A tyrosine on a strand of the small ribosomal subunit protein bS16, from an Acidobacteriota bacterium, marks this binding site, which also takes in a helix and loops rich in prolines and basic residues.

The target sequence is: MMLAISLMRMGAKKKPFYRVVVKEKRSKRDGKYLENVGTYNPMTNPAEVDLNHERVSYWISVGAQPTETVASLIKHNPAQTEEEKAEALEARAAKAEAEKTAKAEAKRAEADARKTEAEKAEVEKAEAARIEAEKAEAEKAETENAEETKAEETAPDEAKSEETESEASV

The starting 68-residue minibinder is: SEELERKIRETYRYMMTFEEIQGLMFKEYLEEAEEFGGIDEDEVEEFKENFYEVFNEYLDEYLALLAQ

This is the structural model for those sequences.
């Protein structure tokens, strides 16, 4: 059985993304594979290459043949030294901590925004209640004025009614 | 400055590595297509479009660094 290490196209049209895979040499380019040993994203600047060098070395040692493309990827992205591994590990840890901090800050900012919106809504509710109370007080005052006017109007009408009955007697 | 010179060298290296890898991918596509059924012109156009989109970004950055 002849094995190859080759690129498998993933990703949408105009957004290529590749897996580095171990597969049977004569199988279709984008078909079944035995193991995913890395990724290649050409659309970033710089291009992102992630190779599992231990697994790549193993498969090569048992006879898998990298394509010219994969060989070039390996050449341009060698396994890191112990110092480079330590630096990369520190950088990864720092990035993870920064992402954790950014997520916490975003969550806090969202919570602060909700609190501000709740406070704004409460102020608007209180203002609406005050306006409603003021309207009710004005309406009550208007009703009292109308009732007083109606009582005075009714009294003259009753006097007119008495006068009207008196005239008819006459 | 030493940092500017480093960025120039890095940008050039990334640009040339990208070109090399894309060239190899296209060569391998052509070899497979010859063996298994012929060239798909839509796929050729996609290779070209993706190549120039990315290569031109590298080139623009490289030229901008040289202009500093």
């Amino acid at each position: 059985m002849m094995l190859a290490i080759s690129l498998m196209r993933m990703g949408a049209k105009k957004k290529p993304f590749y897996r580095v895979v171990v597969k049977e040499k004569r199988s279709k380019r984008d078909g079944k594979y035995l193991e995913n040993v890395g990724t290649y994203n050409p659309m970033t600047n710089p291009a992102e290459v992630d190779l599992n060098h231990e697994r790549v070395s193993y498969w090569i040692s048992v006879g898998a043949q990298p394509t010219e493309t994969v060989a070039s990827l390996i050449k341009h992205n060698p396994a890191q030294t112990e110092e480079e591994k330590a630096e990369a590990l520190e950088a990864r840890a720092a990035k993870a901590e920064a992402e954790k901090t950014a997520k916490a800050e975003a969550k806090r900012a969202e919570a602060d925004a909700r609190k501000t919106e709740a406070e704004k809504a409460e102020v608007e509710k209180a203002e609406a209640a005050r306006i409603e109370a003021e309207k009710a007080e004005a309406e009550k005052a208007e009703t009292e004025n109308a009732e007083e006017t109606k009582a005075e109007e009714t009294a003259p009408d009753e006097a007119k009614s008495e006068e009207t009955e008196s005239e008819a007697s006459v | 400055s030493e940092e500017l010179e480093r960025k120039i060298r890095e940008t050039y290296r990334y640009m040339m590595t990208f070109e090399e890898i894309q060239g190899l991918m296209f060569k391998e596509y052509l070899e497979e297509a010859e063996e298994f059924g012929g060239i798909d012109e839509d796929e050729v156009e996609e290779f070209k479009e993706n190549f120039y989109e990315v290569f031109n970004e590298y080139l623009d950055e490289y030229l901008a660094l040289l202009a500093q």

Binder helix 1 covers that tyrosine, target Tyr40, and the target helix, while binder helix 2 follows the loops. All structures and outcomes here are computed predictions about the interface, not measurements. Each mutant is made from the baseline, the best design so far, and compared with it. Residues belong to the binder unless assigned to the target.

Would one expect Q22W/E32D/E49H to bind less well than the starting design?

No, better binding is predicted, and it becomes the baseline. On helix 1, position 22 trades a hydrogen bond to target Tyr40 for packing against target Pro42, and Asp32 bonds to the backbone of target Arg29. On helix 2, His49 rests against target Lys14, replacing a salt bridge. Aromatic rings suit proline surfaces, but no single change can be credited.

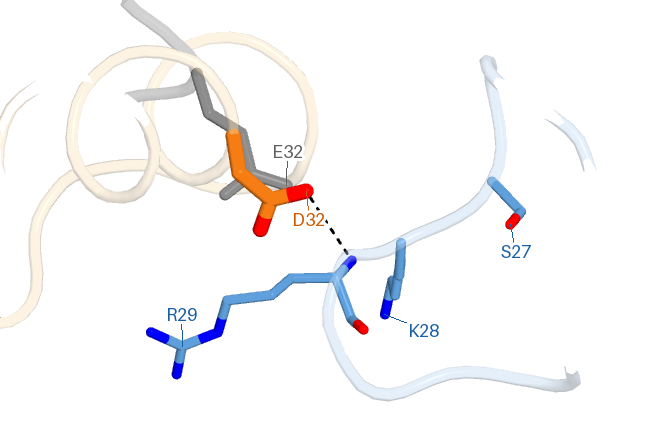
E32D beside target Ser27, Lys28 and Arg29, with the old side chain gray, the new one orange and target residues blue. In every panel, a dashed line is a polar contact in that particular model; the text follows the consensus of the predictions, so the two can differ.

In which direction does W22Y/F36Y push binding?

Nowhere; predicted binding stays put, as does the baseline. On helix 1, Tyr22 only grazes target Pro42, and position 36 loses its packing against target Ser27 and Lys28. The thinner contacts do not explain the steady result.

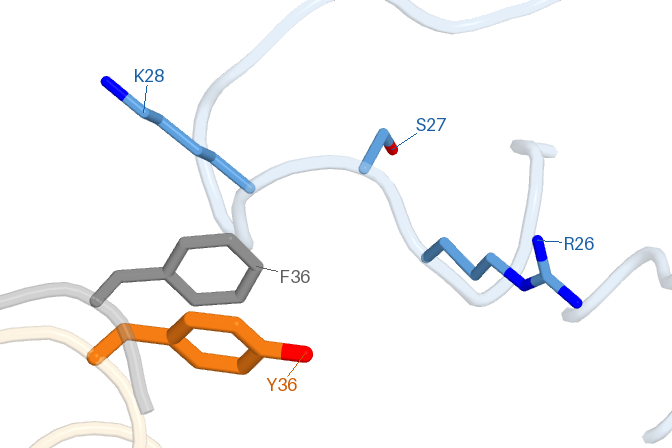
F36Y beside target Arg26, Ser27 and Lys28.

Does Y14E/I21A make this a better binder?

No, a far worse one is predicted. Tyr14 lay against target Pro46, and Ile21 against target Tyr40 and Leu73. Their replacements scarcely reach the target, suggesting that helix 1 needs nonpolar bulk at one or both positions.

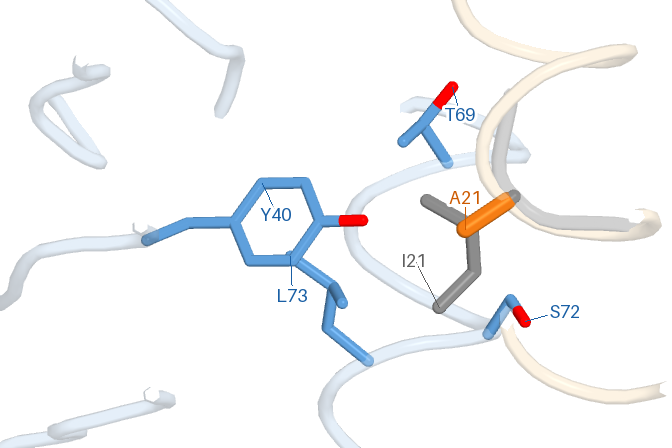
I21A among target Tyr40, Thr69, Ser72 and Leu73.

Does E46G/E61L weaken or strengthen binding?

Neither; modelled binding is steady and the baseline stands. Helix 2 loses Glu46's salt bridge to target Arg9 and Glu61's hydrogen bond to target Asn45. Nearby acids may compensate, as Glu43 now pairs with target Arg9 and Asp42 with target Lys13.

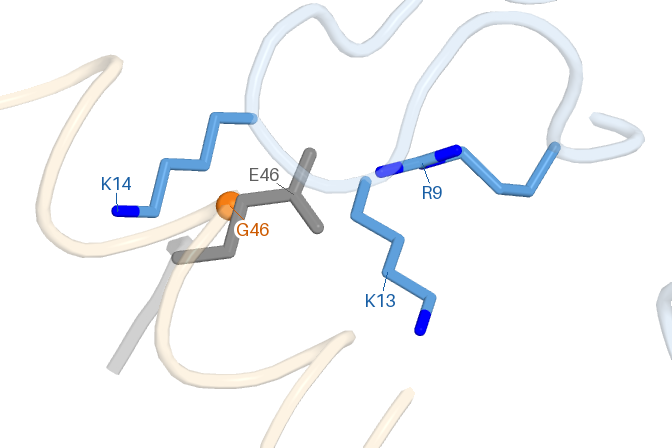
E46G near target Arg9, Lys13 and Lys14, with the old binder laid onto the new pose.

Should the M25I/E28R/E43R mutant bind worse than the baseline?

Yes, it is expected to bind far worse. Ile25 keeps methionine's packing with target Leu7 and Tyr18 but misses target Tyr40. Arg28 forfeits hydrogen bonds to target Glu68 and Thr69. On helix 2, Arg43 gives up a salt bridge to target Arg29 and sits near target Arg9, where repulsion is likely.

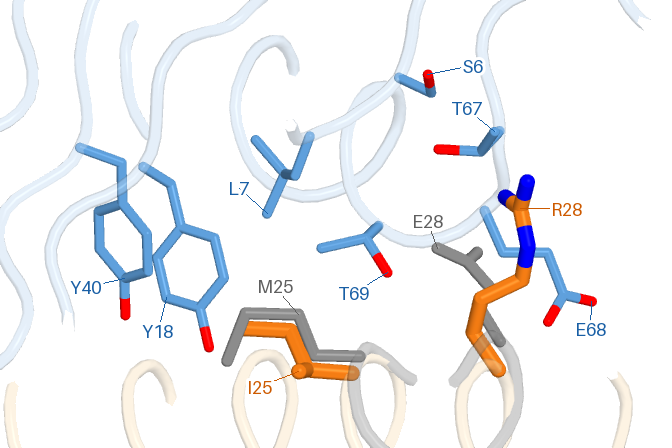
M25I/E28R with target Leu7, Tyr18, Tyr40, Glu68 and Thr69.

Would E46D/N50D/E57D bind better or worse than the baseline?

Neither; the prediction is about the same, so these helix 2 changes are dropped. The shorter Asp46 loses the bridge to target Arg9, and Asp50 touches target Pro16 but no longer target Met43. A new hydrogen bond from Asp57 to target Asn45 may offset this.

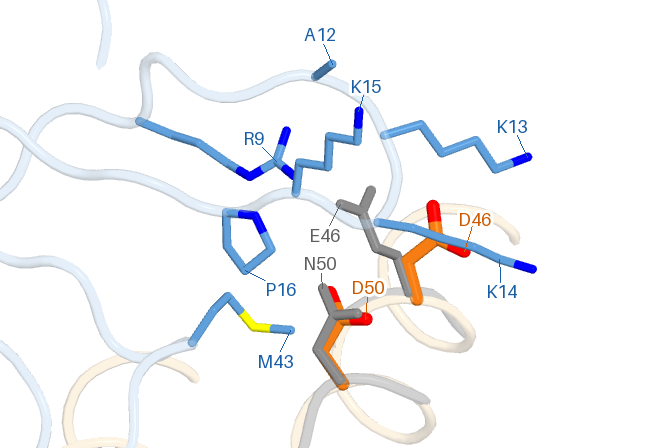
E46D/N50D with target Arg9, Lys13, Pro16 and Met43.

Would one anticipate weaker binding from F18K/E46Q?

Yes, much weaker binding is predicted. Lys18 gains bonds to the backbone of target Pro42 and Thr44, while Gln46 reduces the salt bridge with target Arg9 to a hydrogen bond. Since glycine was tolerated at 46, the cost may lie in placing a charge where Phe18 skirted target Tyr40 and Pro42, though neither change is tested alone.

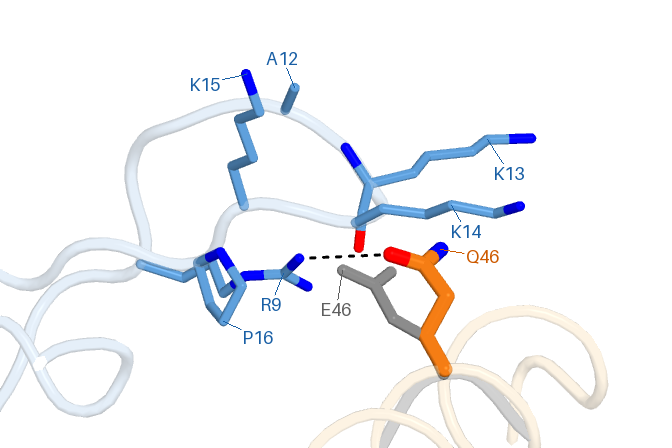
E46Q beside target Arg9, Lys13 and Lys14.

Which way does T17I/F36M move binding?

Upward, by prediction, and both helix 1 changes join the baseline. Ile17 meets target His76 as threonine did, but with a more hydrophobic surface, while Met36 lets go of target Ser27 and Lys28. Trp22 gains packing against target Pro16 and a hydrogen bond to target Tyr40, so the benefit may be partly indirect.

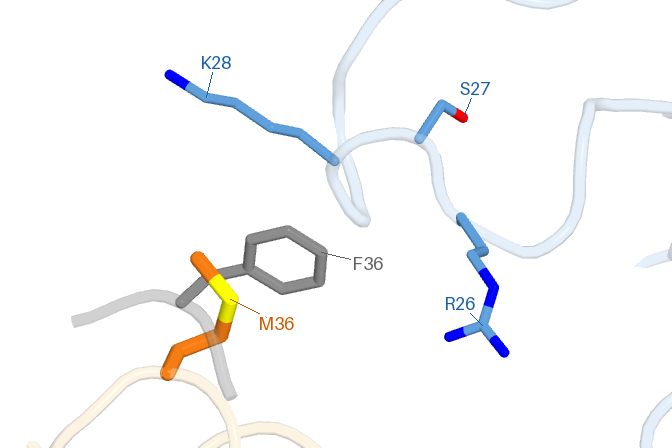
F36M near target Arg26, Ser27 and Lys28.

Does E46D/E57M improve the binder?

Yes, it is predicted to, and it becomes the baseline. This time Asp46 preserves glutamate's contacts with target Arg9, Lys13 and Lys14. Where Glu57 had no lasting partner, the flexible Met57 lies along target Thr44 and Asn45, and Tyr58 gains a bond to the backbone of target Thr44. A closer fit to this loop plausibly helps.

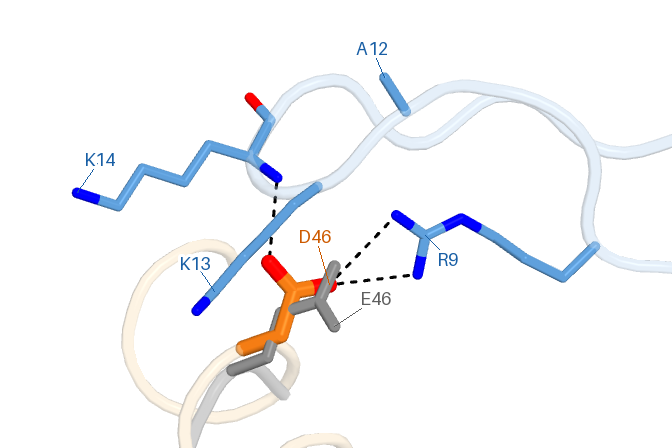
E46D with target Arg9, Lys13 and Lys14.

Does I17V/F18W/M57F weaken or strengthen binding?

It greatly weakens predicted binding. Val17 still meets target His76 and Trp18 gains packing against target Pro42, but the rigid Phe57 loses methionine's hold on the loop. Trp22 and Tyr58 also lose their hydrogen bonds, perhaps because the bulkier rings disturb the fit.

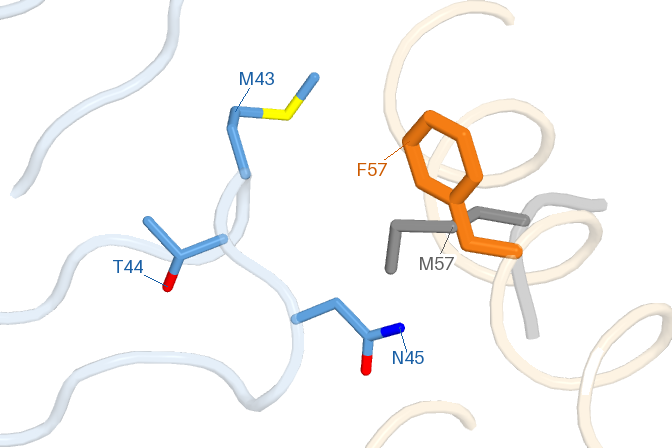
M57F beside target Met43, Thr44 and Asn45.

Should we expect I21L/E61D to bind worse than the baseline?

No, about the same is predicted, and the baseline stays. Leu21 keeps isoleucine's contacts and adds target Thr69 and Ser72, while Asp61 bonds to target Asn45, which Glu61 only brushed. Glu20 loses its bond to target His76, possibly cancelling those gains.

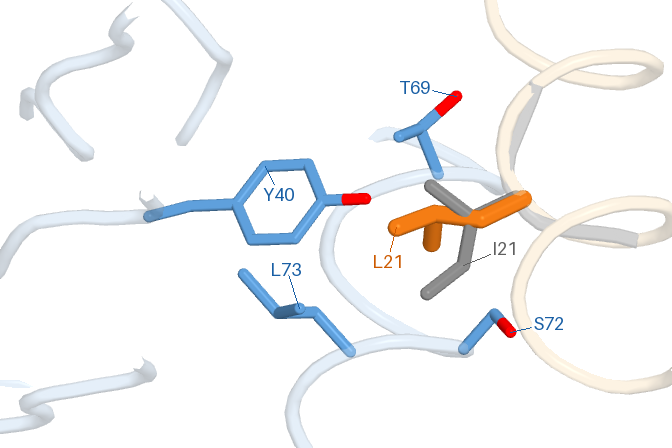
I21L among target Tyr40, Thr69, Ser72 and Leu73.

Would the M25S/N50W mutant bind better or worse?

Far worse, in the prediction, and its placement is too uncertain to read contacts from. Serine probably cannot fill Met25's place against target Leu7, Tyr18 and Thr69, and tryptophan may crowd target Lys14 and Pro16, where Asn50 fitted.

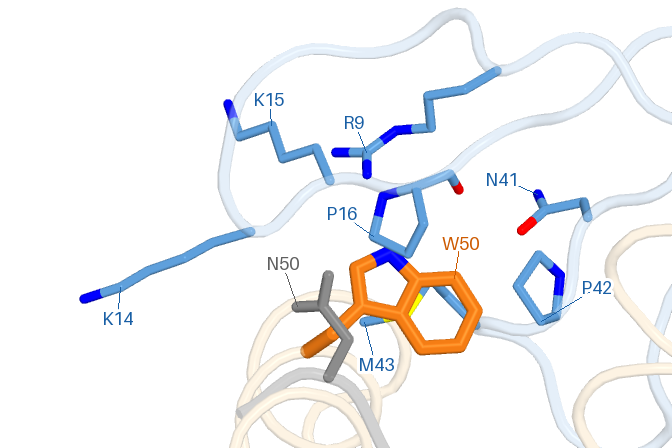
N50W near target Lys14, Pro16 and Met43, with the mutant laid onto the earlier design's pose.

Would one expect E20V/E28T to bind less well?

Yes, far weaker binding is expected, again with no reliable placement. Glu20 bonded to target Ser72 and His76, and Glu28 to target Glu68 and Thr69. Valine's side chain cannot hydrogen-bond and threonine may be too short, so the grip on the target helix could fail at both points.

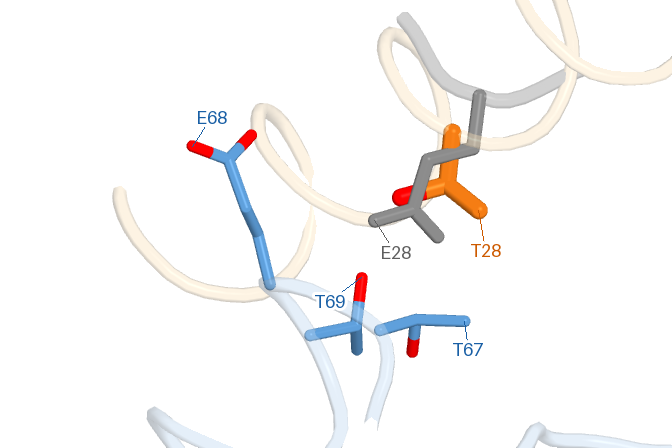
E28T beside target Thr67, Glu68 and Thr69.

In which direction does L24V/Y58K push binding?

Downward, as modelled. The smaller Val24 still touches target Glu68 and Thr69. Lys58 keeps the bond to target Thr44 but replaces aromatic packing against target Asn45 with a hydrogen bond, and Met25 slips off target Leu7. Reduced nonpolar contact may be the cause.

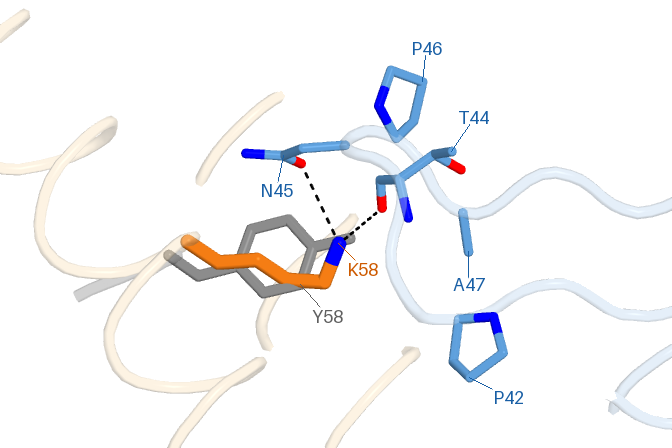
Y58K with target Thr44, Asn45 and Pro46.

Does D32E/N50D make a better binder?

No, a worse one is predicted. Glu32 gains a salt bridge to target Arg29, but Asp50 loses contact with target Lys14, and Asp46 loses its bonds to target Arg9 and Lys14. Asp50 was tolerated in an earlier combination, so any cost from it seems to depend on context.

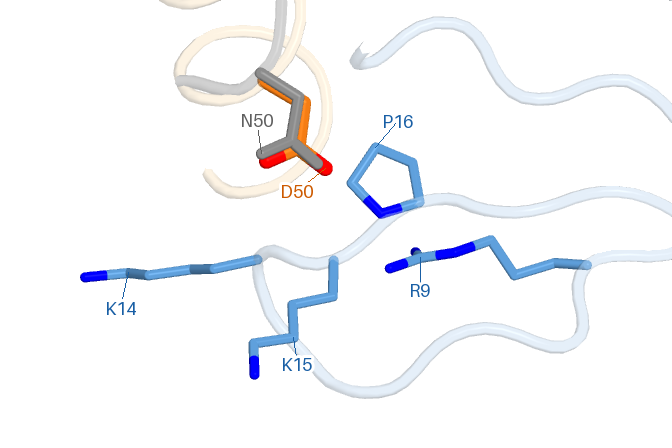
N50D near target Arg9, Lys14 and Pro16.

Does E28Q/N50H weaken or strengthen binding?

It sharply weakens computed binding. Gln28 matches glutamate in size yet keeps none of its bonds to target Glu68 and Thr69, suggesting that the charge matters. His50 exchanges target Lys14 for target Pro42 while still touching target Pro16, and may displace Trp22, which loses both prolines and target Tyr40.

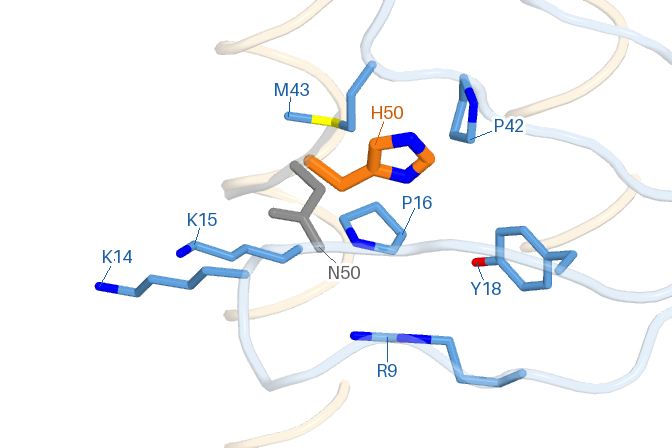
N50H among target Lys14, Pro16 and Pro42.

Which design comes out best overall?

The one carrying T17I/Q22W/E32D/F36M/E46D/E49H/E57M, which has a confidently modelled interface and is predicted to bind far better than the start.

Its sequence is: SEELERKIRETYRYMMIFEEIWGLMFKEYLEDAEEMGGIDEDEVEDFKHNFYEVFNMYLDEYLALLAQ

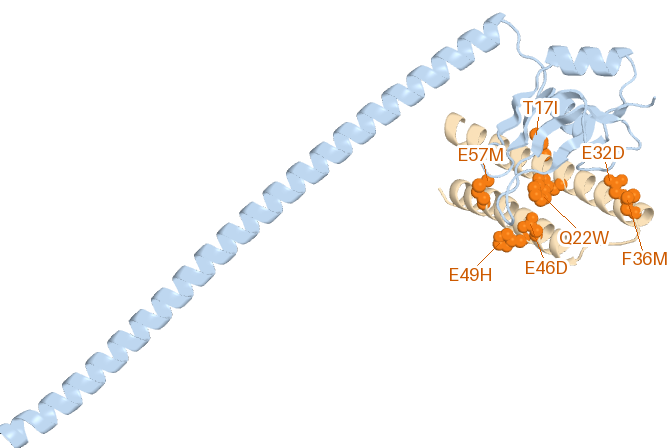
The final complex, with the target pale blue, the binder pale orange and side chains that differ from the start as orange spheres.

What does this target want from a binder?

On helix 1, the predictions favor a hydrophobic face: isoleucine or leucine at 21 against target Tyr40 and Leu73, Met25 reaching target Leu7 and Tyr18, and an aromatic ring at 22 by target Pro16 and Pro42, flanked by Tyr14, Ile17 and Leu24. Glu20 and Glu28 supply hydrogen bonds to the target helix. Glu28 probably suits the backbone at that helix's start, despite the nearby charge of target Glu68.

On helix 2, they favor an acid at or near 46 for target Arg9 and Lys13, a compact residue at 50, and Met57 and Tyr58 along target Thr44 and Asn45. They disfavor replacing Glu28 or Met25, shrinking Ile21, putting lysine or tryptophan at 18, reversing the charge at 43, or placing rings at 50 or 57, although each warning rests on changes made in combination.